Side-chain replacements in a minibinder for the Right origin-binding protein

The target was the Right origin-binding protein of Gammaproteobacteria, possibly just one domain of it: MPTSNGDCRRSTGGLSPGVLRNTLEYIDAHLSTPLTLADLAAQANLSEYHFARMFRQSAGLAPHQYVMQRRMDKAQQQVRYTTLPLTEIALNCGFSSASHFSNRFKAATGSTPSQLRTALAG

The starting design was a helical minibinder of 65 residues: MTLREAALRYSQKKSNPSVEAALNLLEARGVDYSKLTFAEIDEIADEAGDEAWEFFAEIAEEEEQ

Modelled complex:
């Protein structure tokens, strides 16, 4: 791919813009599924650890950090704006256990999902 | 290369208690890092400490050399 004078933002060690865009879209479409590093690397046609390195260089986060951040964003919206059971929200957002979900939610927001709902209900 | 082999190479560059904790948890589960779901990896890193993310990025660099 031609670049202007070698001052291309993607040329030095990250995913190409097209591969990055496709990867981010894939992640968003599969947040509720049990995603693995192997899944993302395969769709990008890269080895697993090479993909992780390139993704981190492009996105600023490791792949699992990015995916879990996106899942947490979705979960916060569902806790705040729906009446879905908390266990259902955890599953819909791809969390592996209720305790992991509660811990990460508290780390992100300052309270557990149950505490936030109690506060909002009042 | 196995995750333990990569970690031994990483440990020679710098010692990191969070990396050792993450490796012990992975080995107790009996699975390769690349076969774990991202939720499982995040859970391990949550127990082992935030520095486990940097370990995974450093492994990627080591593997490509």
């Amino acid at each position: 791919m031609p670049t202007s004078n070698g001052d291309c933002r993607r040329s030095t060690g990250g995913l190409s813009p097209g591969v990055l865009r496709n990867t981010l879209e894939y992640i968003d479409a599969h947040l509720s599924t049990p995603l693995t590093l192997a899944d993302l690397a395969a769709q990008a046609n890269l080895s697993e650890y090479h993909f992780a390195r390139m993704f981190r260089q492009s996105a600023g986060l490791a792949p699992h950090q990015y995916v879990m951040q996106r899942r947490m964003d979705k979960a916060q919206q569902q806790v705040r704006y729906t009446t879905l059971p908390l266990t259902e929200i955890a599953l819909n957002c791809g969390f592996s256990s209720a305790s992991h979900f509660s811990n990460r939610f508290k780390a992100a927001t300052g309270s557990t999902p149950s505490q936030l709902r109690t506060a909002l209900a009042g | 290369m196995t995750l333990r082999e990569a970690a031994l190479r990483y440990s020679q560059k710098k010692s990191n208690p969070s990396v050792e904790a993450a490796l012990n948890l992975l080995e107790a589960r009996g699975v390769d890092y690349s076969k774990l779901t991202f939720a499982e990896i995040d859970e391990i890193a949550d127990e082992a400490g935030d520095e486990a993310w940097e370990f995974f990025a450093e492994i990627a660099e080591e593997e490509e050399q």

Every structure and binding effect described here was computed, and none was measured. The starting design had no well-defined placement on the target, so no contacts could be assigned to it. It served as the first lead, and each mutant was made from the current lead and compared with it. Replaced residues always belong to the binder.

1. Asp46Met exchanged a carboxylate in helix 3, with no assignable partner, for a flexible nonpolar chain. Predicted binding was essentially unchanged, and the starting design remained the lead. The mutant also lacked a reliable placement.

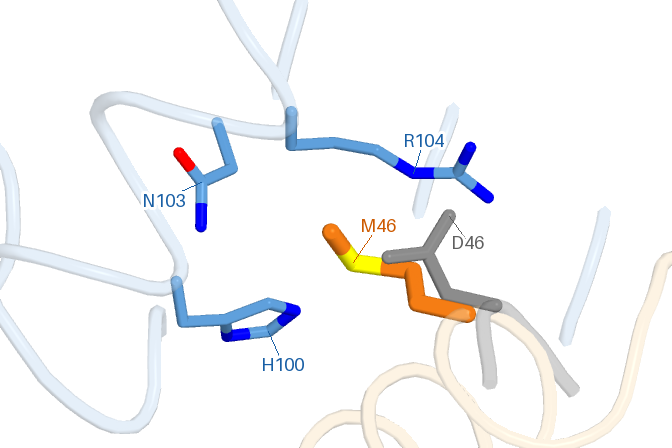
Asp46Met near target His100, Asn103 and Arg104, with the old side chain gray, the new one orange and target residues blue. In every panel, a dashed line is a polar contact in that particular model; the description keeps to bonds found in a majority of the models.

2. Ile59Leu moved the branch point of a hydrophobic side chain in helix 4, again with no known contacts. The mutant was about as likely to bind, by the model, and was not kept. This conservative change left the placement unresolved.

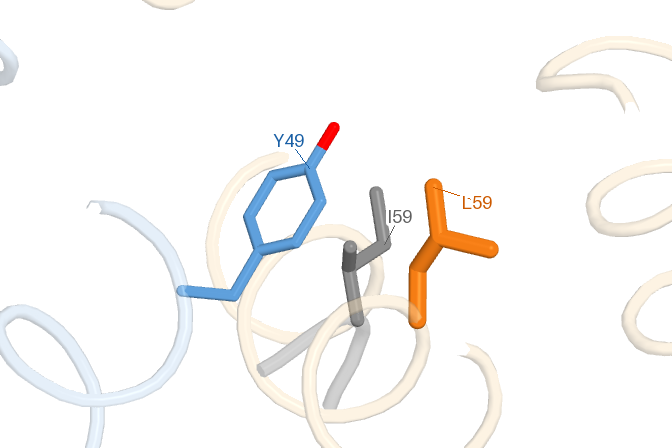
Ile59Leu near target Tyr49.

3. Leu36Asp in a loop, Ala39Gly in helix 3, Phe56Lys in helix 4 and Glu64Trp near the C-terminus altered residues without established partners. The set was predicted to impair binding and was dropped. No clear pose emerged. Charging hydrophobic positions and putting glycine in a helix may have weakened the fold.

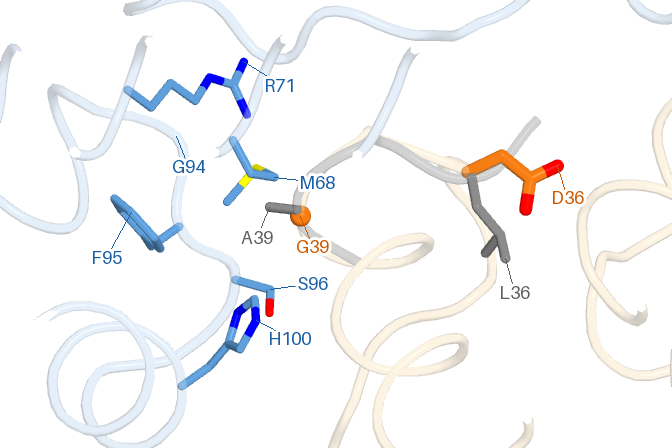
Ala39Gly and Leu36Asp, with target Met68, Arg71, Gly94, Phe95, Ser96 and His100.

4. Tyr33Met in a loop was combined with Ile41Gln and Glu43Ser in helix 3, none of which had defined contacts. The result was a poorer predicted binder, so the lead stood. Its position on the target stayed uncertain, leaving no contacts to explain the decline.

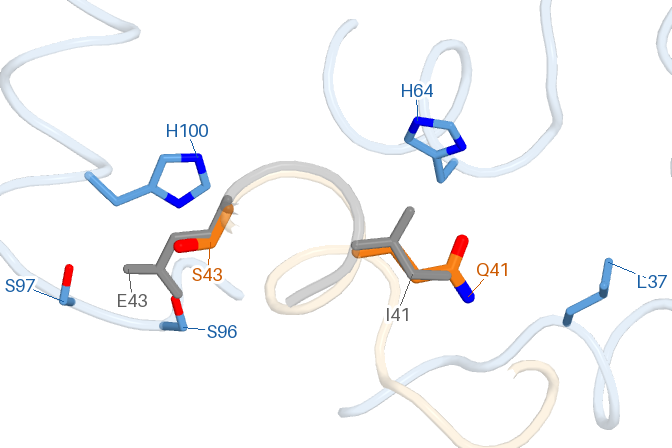
Glu43Ser and Ile41Gln, with target Leu37, His64, Ser96, Ser97 and His100.

5. Tyr33Thr and Gly49Met changed loop residues, and Phe38Glu and Glu43Arg changed helix 3, all without known partners. These replacements were predicted to destabilize the complex and were discarded. The mutant found no dependable pose. The loss of aromatic surface was one possible cause among several.

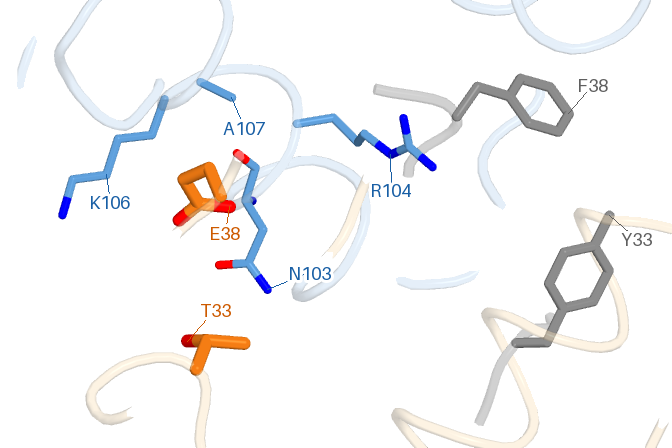
Phe38Glu and Tyr33Thr, with the old binder laid onto the new pose, and target Asn103, Arg104, Lys106 and Ala107.

6. Leu36Val shortened a loop residue, while Ile41Leu and Asp46Asn reshaped one side chain and neutralized another in helix 3. None had an assigned contact. The mutant was more likely to bind, by the model, and became the current lead. A defined pose now appeared: Leu41 lay against target His64, Val36 grazed target Leu35 and Thr36, and Asn46 had no lasting partner. Leucine may have suited both the helix and the histidine ring, although its effect was not isolated.

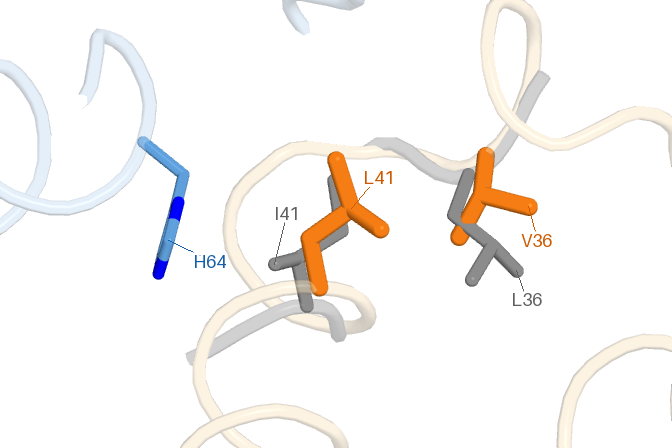
Leu36Val and Ile41Leu, with target His64.

7. Asn24Arg in helix 2 and Asn46Met in helix 3 came with Asp50Glu and Trp53Asn in helix 4. Of the old residues, only Trp53 had a steady contact, resting on target His64. The combination was predicted to improve binding and was carried forward. Met46 packed against target Asn103 and Arg104, Glu50 formed a salt bridge with that arginine, and Asn53 hydrogen-bonded to target His64. Arg24 made no steady contact. Binder Glu61 also reached target Ala52, while binder Tyr33 left target Tyr49. The longer side chains at 46 and 50 plausibly brought the arginine within reach.

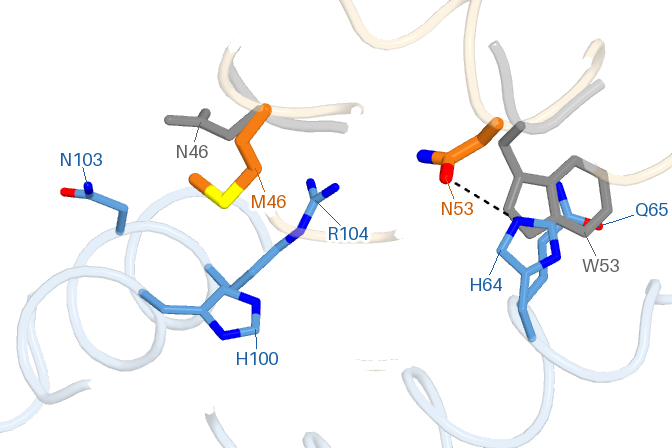
Trp53Asn and Asn46Met, with the old binder laid onto the new pose, and target His64, Gln65, His100, Asn103 and Arg104.

8. Met46Asp restored the original residue where methionine had covered target Asn103 and Arg104. It was predicted to destabilize the complex, and methionine was retained. Asp46 still touched the arginine but formed no salt bridge and lost the asparagine. The site apparently preferred a long nonpolar chain to a short acid. That preference had not shown in mutant 1, perhaps because the binder then lacked a settled pose.

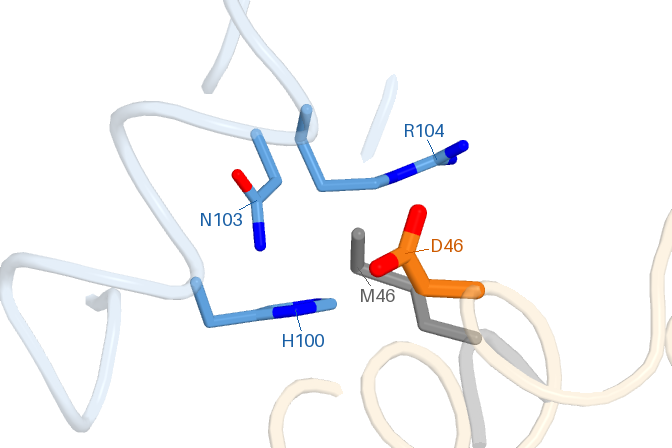
Met46Asp, with target His100, Asn103 and Arg104.

9. Phe56Leu removed an aromatic ring in helix 4 that only brushed target His64. The mutant was a much poorer predicted binder and was rejected. Leu56 brushed the same histidine, but binder Glu61 lost touch with target Ala52. Such small changes hardly explained the size of the effect; the ring may have braced the binder's own helices.

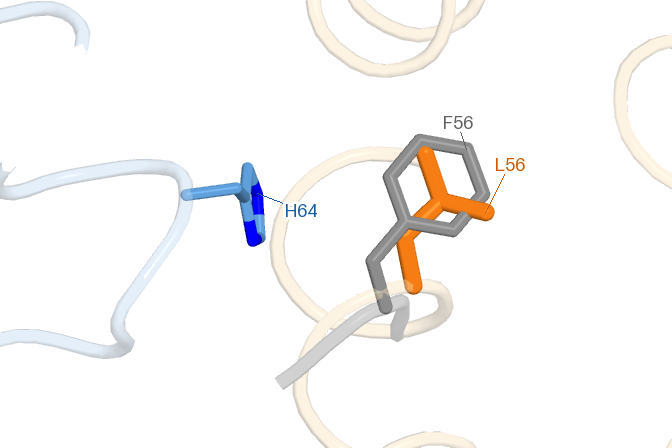
Phe56Leu, with target His64.

10. Val36Leu, Ala39Thr, Glu58Asp and Glu63Leu spanned a loop and helices 3 and 4. Val36 had grazed target Leu35 and Thr36, and Ala39 had lightly touched target Met68, Arg71, Gly94, Ser96 and His100. Glu58 had no steady partner, while Glu63 both packed against and hydrogen-bonded to target Tyr49. Together they were predicted to stabilize the complex, giving a new lead. Thr39 hydrogen-bonded to target Arg71 and the Gly94 backbone and rested on Ser96. Asp58 formed a salt bridge with target Arg56, Leu63 packed on target Tyr49, and Leu36 extended its faint contacts to target Leu37. Binder Tyr33 and Ser34 also met target Tyr49, and binder Lys35 met target Ala38, although the Glu61 contact with target Ala52 was lost. A hydroxyl at a polar site and more cover for the tyrosine could both have helped.

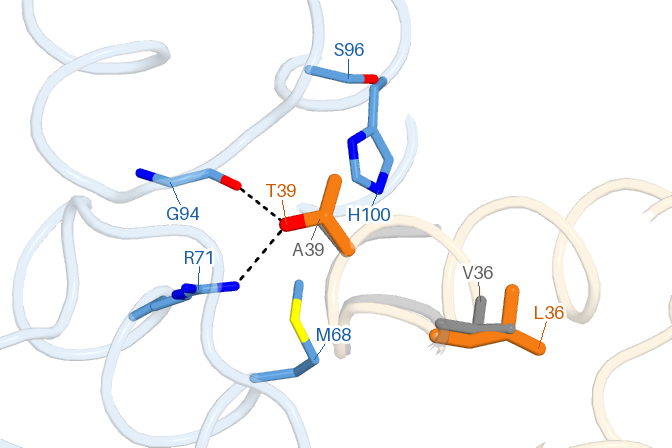
Ala39Thr and Val36Leu, with target Met68, Arg71, Gly94, Ser96 and His100.

11. Arg29Lys kept the positive charge at a helix 2 position with no steady target contact. This mutant was a better predicted binder and took over as lead. Lys29 did not engage the target either, but binder Ser34 gained a backbone hydrogen bond with target Tyr49. Any benefit was presumably indirect.

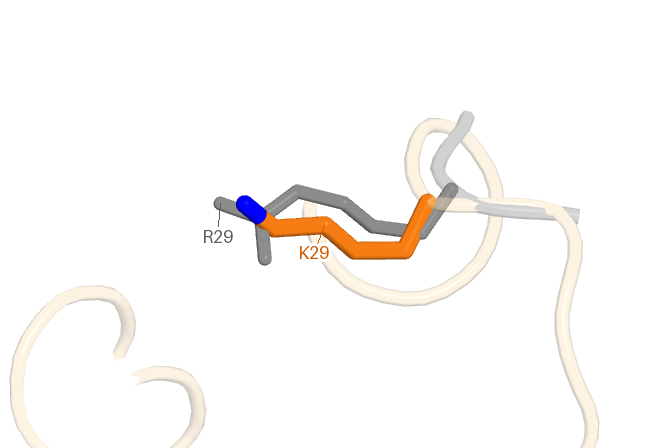
Arg29Lys, with no target residue close enough to be drawn.

12. Ala7Gly in helix 1 accompanied Asp42Ser in helix 3. Ala7 had no steady partner, whereas Asp42 packed on target Met68 and Arg104, hydrogen-bonded to His100 and formed a salt bridge with the arginine. The pair was predicted to improve binding and was adopted. Ser42 kept the Met68 and His100 contacts and traded the salt bridge for hydrogen bonds to target Arg104, including one through the backbone. Gly7 remained out of contact. Binder Tyr33 lost its packing on target Tyr49, Ser34 its new hydrogen bond, and Thr39 its packing on target Ser96. The contacts did not readily explain the gain.

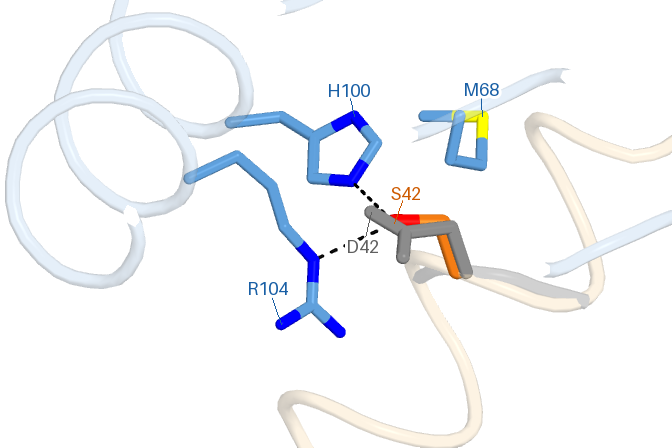
Asp42Ser, with target Met68, His100 and Arg104.

13. Ser34Thr, Ser42Ala and Glu43Pro each altered an interface residue. In its loop, Ser34 had made backbone-to-backbone hydrogen bonds with target Leu37 and Ala38, packed on Leu37 and Glu48, and hydrogen-bonded to that glutamate. Ser42 had engaged target Met68, His100 and Arg104, while Glu43 had hydrogen-bonded to target Ser96 and lain against His100. By the model, the mutant was far less likely to bind, and it was abandoned. The defined pose vanished. Proline could have distorted helix 3, but losing the hydroxyl at 42 or crowding the loop might also have contributed.

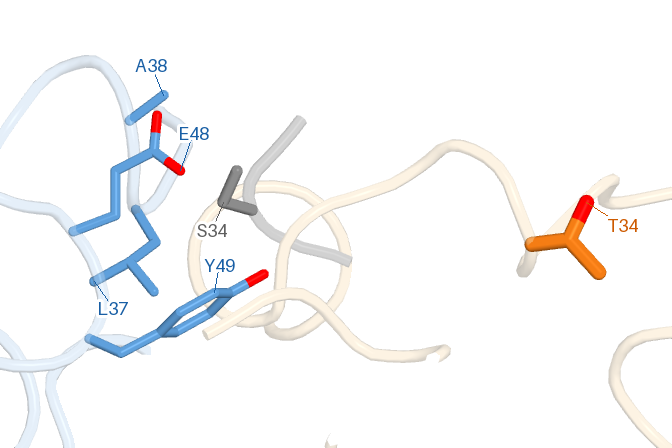
Ser34Thr, with the mutant laid onto the earlier design's pose, and target Leu37, Ala38, Glu48 and Tyr49.

14. Phe55Met replaced a helix 4 ring that made no steady contact with the target. It was predicted to impair binding severely, so phenylalanine stayed. The binder no longer had a reliable placement. Since the ring had no direct partner to lose, it probably supported the fold that presented the interface.

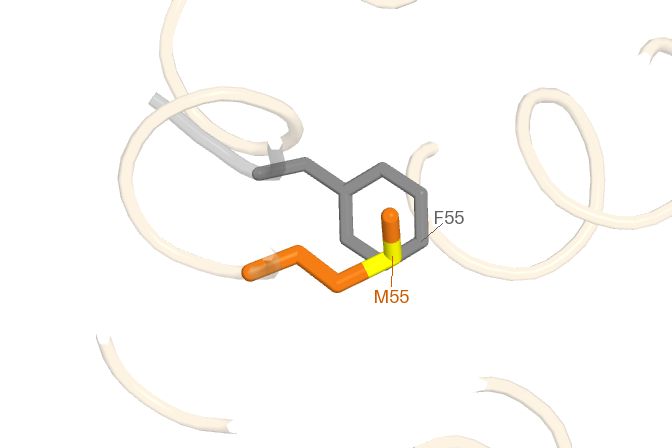
Phe55Met, with no target residue close enough to be drawn.

15. Ser42Asp and Leu63Glu restored acids from the starting design. Ser42 had contacted target Met68, His100 and Arg104, and Leu63 had packed on target Tyr49. The pair was predicted to destabilize the complex greatly and was not kept. Asp42 touched the same partners and regained its salt bridge, but Glu63 scarcely reached the tyrosine. Lost nonpolar packing at 63 seemed the likelier cause, though the replacements were not tested separately.

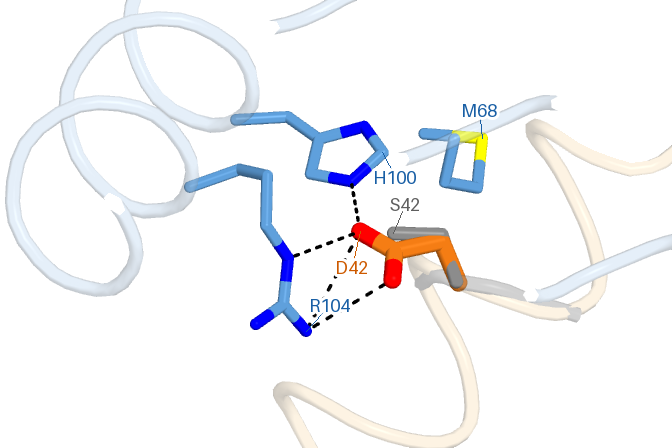
Ser42Asp, with target Met68, His100 and Arg104.

16. Glu50Asp and Ala57Gln both lay in helix 4. Glu50 had formed a salt bridge with target Arg104, and Ala57 a backbone hydrogen bond with target Arg56. A far poorer predicted binder resulted, and the lead was unchanged. Asp50 had no steady partner, Gln57 merely packed against target Arg56, and binder Asp58 lost its salt bridge to that residue. Aspartate was probably too short at 50, and the larger glutamine may have disturbed the pairing next door.

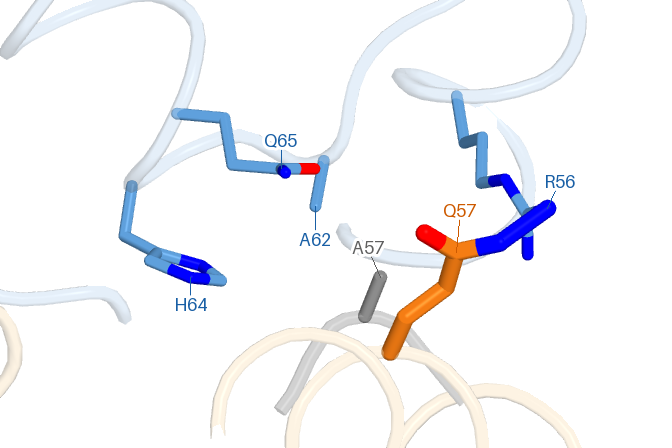
Ala57Gln, with target Arg56, Ala62, His64 and Gln65.

17. Lys13Arg in helix 1, Ser42Asp in helix 3 and Glu51Ser in helix 4 were made together. Only Ser42 had steady contacts, with target Met68, His100 and Arg104. The set was predicted to stabilize the complex and became the lead. Asp42 kept those partners and added a salt bridge to the arginine, while Arg13 and Ser51 stayed uninvolved. Binder Tyr33 returned to target Tyr49 and Thr39 to target Ser96, and binder Glu64 hydrogen-bonded to target His50. Aspartate at 42 was evidently acceptable, which cast more suspicion on Leu63Glu in mutant 15 without showing that aspartate was superior to serine.

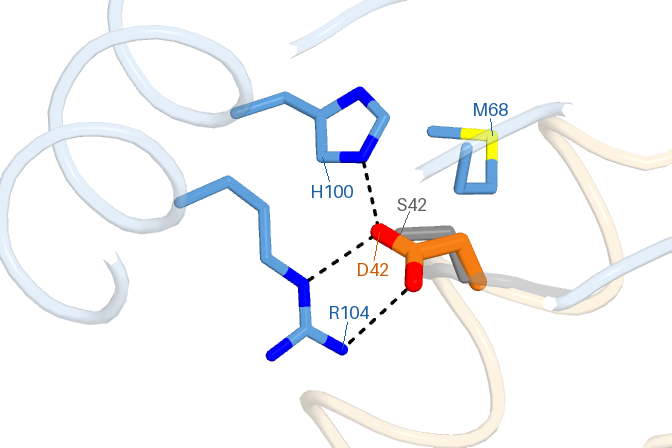
Ser42Asp, with target Met68, His100 and Arg104.

Mutant 17 was the best design overall, a far better predicted binder than the start, with a confidently modelled interface: MTLREAGLRYSQRKSNPSVEAALRLLEAKGVDYSKLTFTELDEIAMEAGESANEFFADIAEELEQ

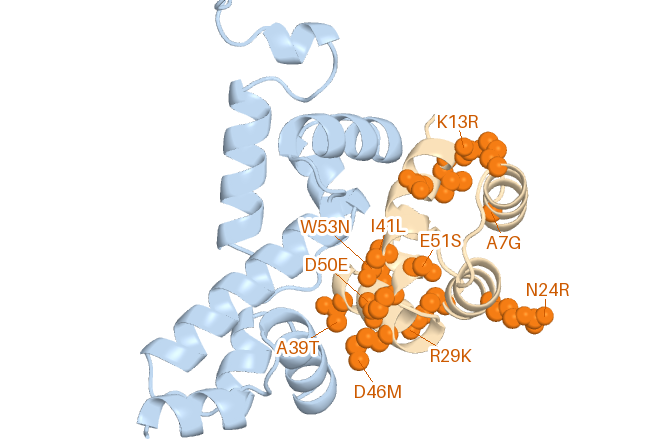
The final complex, with the target pale blue, the binder pale orange and side chains that differ from the start as orange spheres.

The predictions favored an interface built on binder helix 3, the loop before it and helix 4. Phe38 supplied a large hydrophobic group against target Leu35, Thr36, Leu37, Leu40, Pro63, His64 and Val67, while its backbone and that of Ser34 paired with the target's main chain. Binder Leu41, Asn53 and Phe56 surrounded target His64, and binder Tyr33 and Leu63 covered target Tyr49 with nonpolar surface.

Around target His100 and Arg104, the model favored a small hydrogen-bonding residue at binder position 42, either aspartate or serine, a long nonpolar chain at 46, and an acid with the reach of glutamate at 50. Binder Thr39 offered a hydroxyl to target Arg71 and Gly94, and Glu43 hydrogen-bonded to target Ser96. The binder's acidic Asp58, Glu61 and Glu64 complemented target Arg56 and Arg53. Many of these residues were never varied alone, so their individual worth remained uncertain.

The clearest predicted warnings were against aspartate at 46 in the docked binder and against losing the aromatic rings at 55 and 56, despite their scant contact with the target. Proline at 43, aspartate at 50, glutamine at 57 and a return to glutamate at 63 also looked best avoided, although each was judged only alongside other replacements.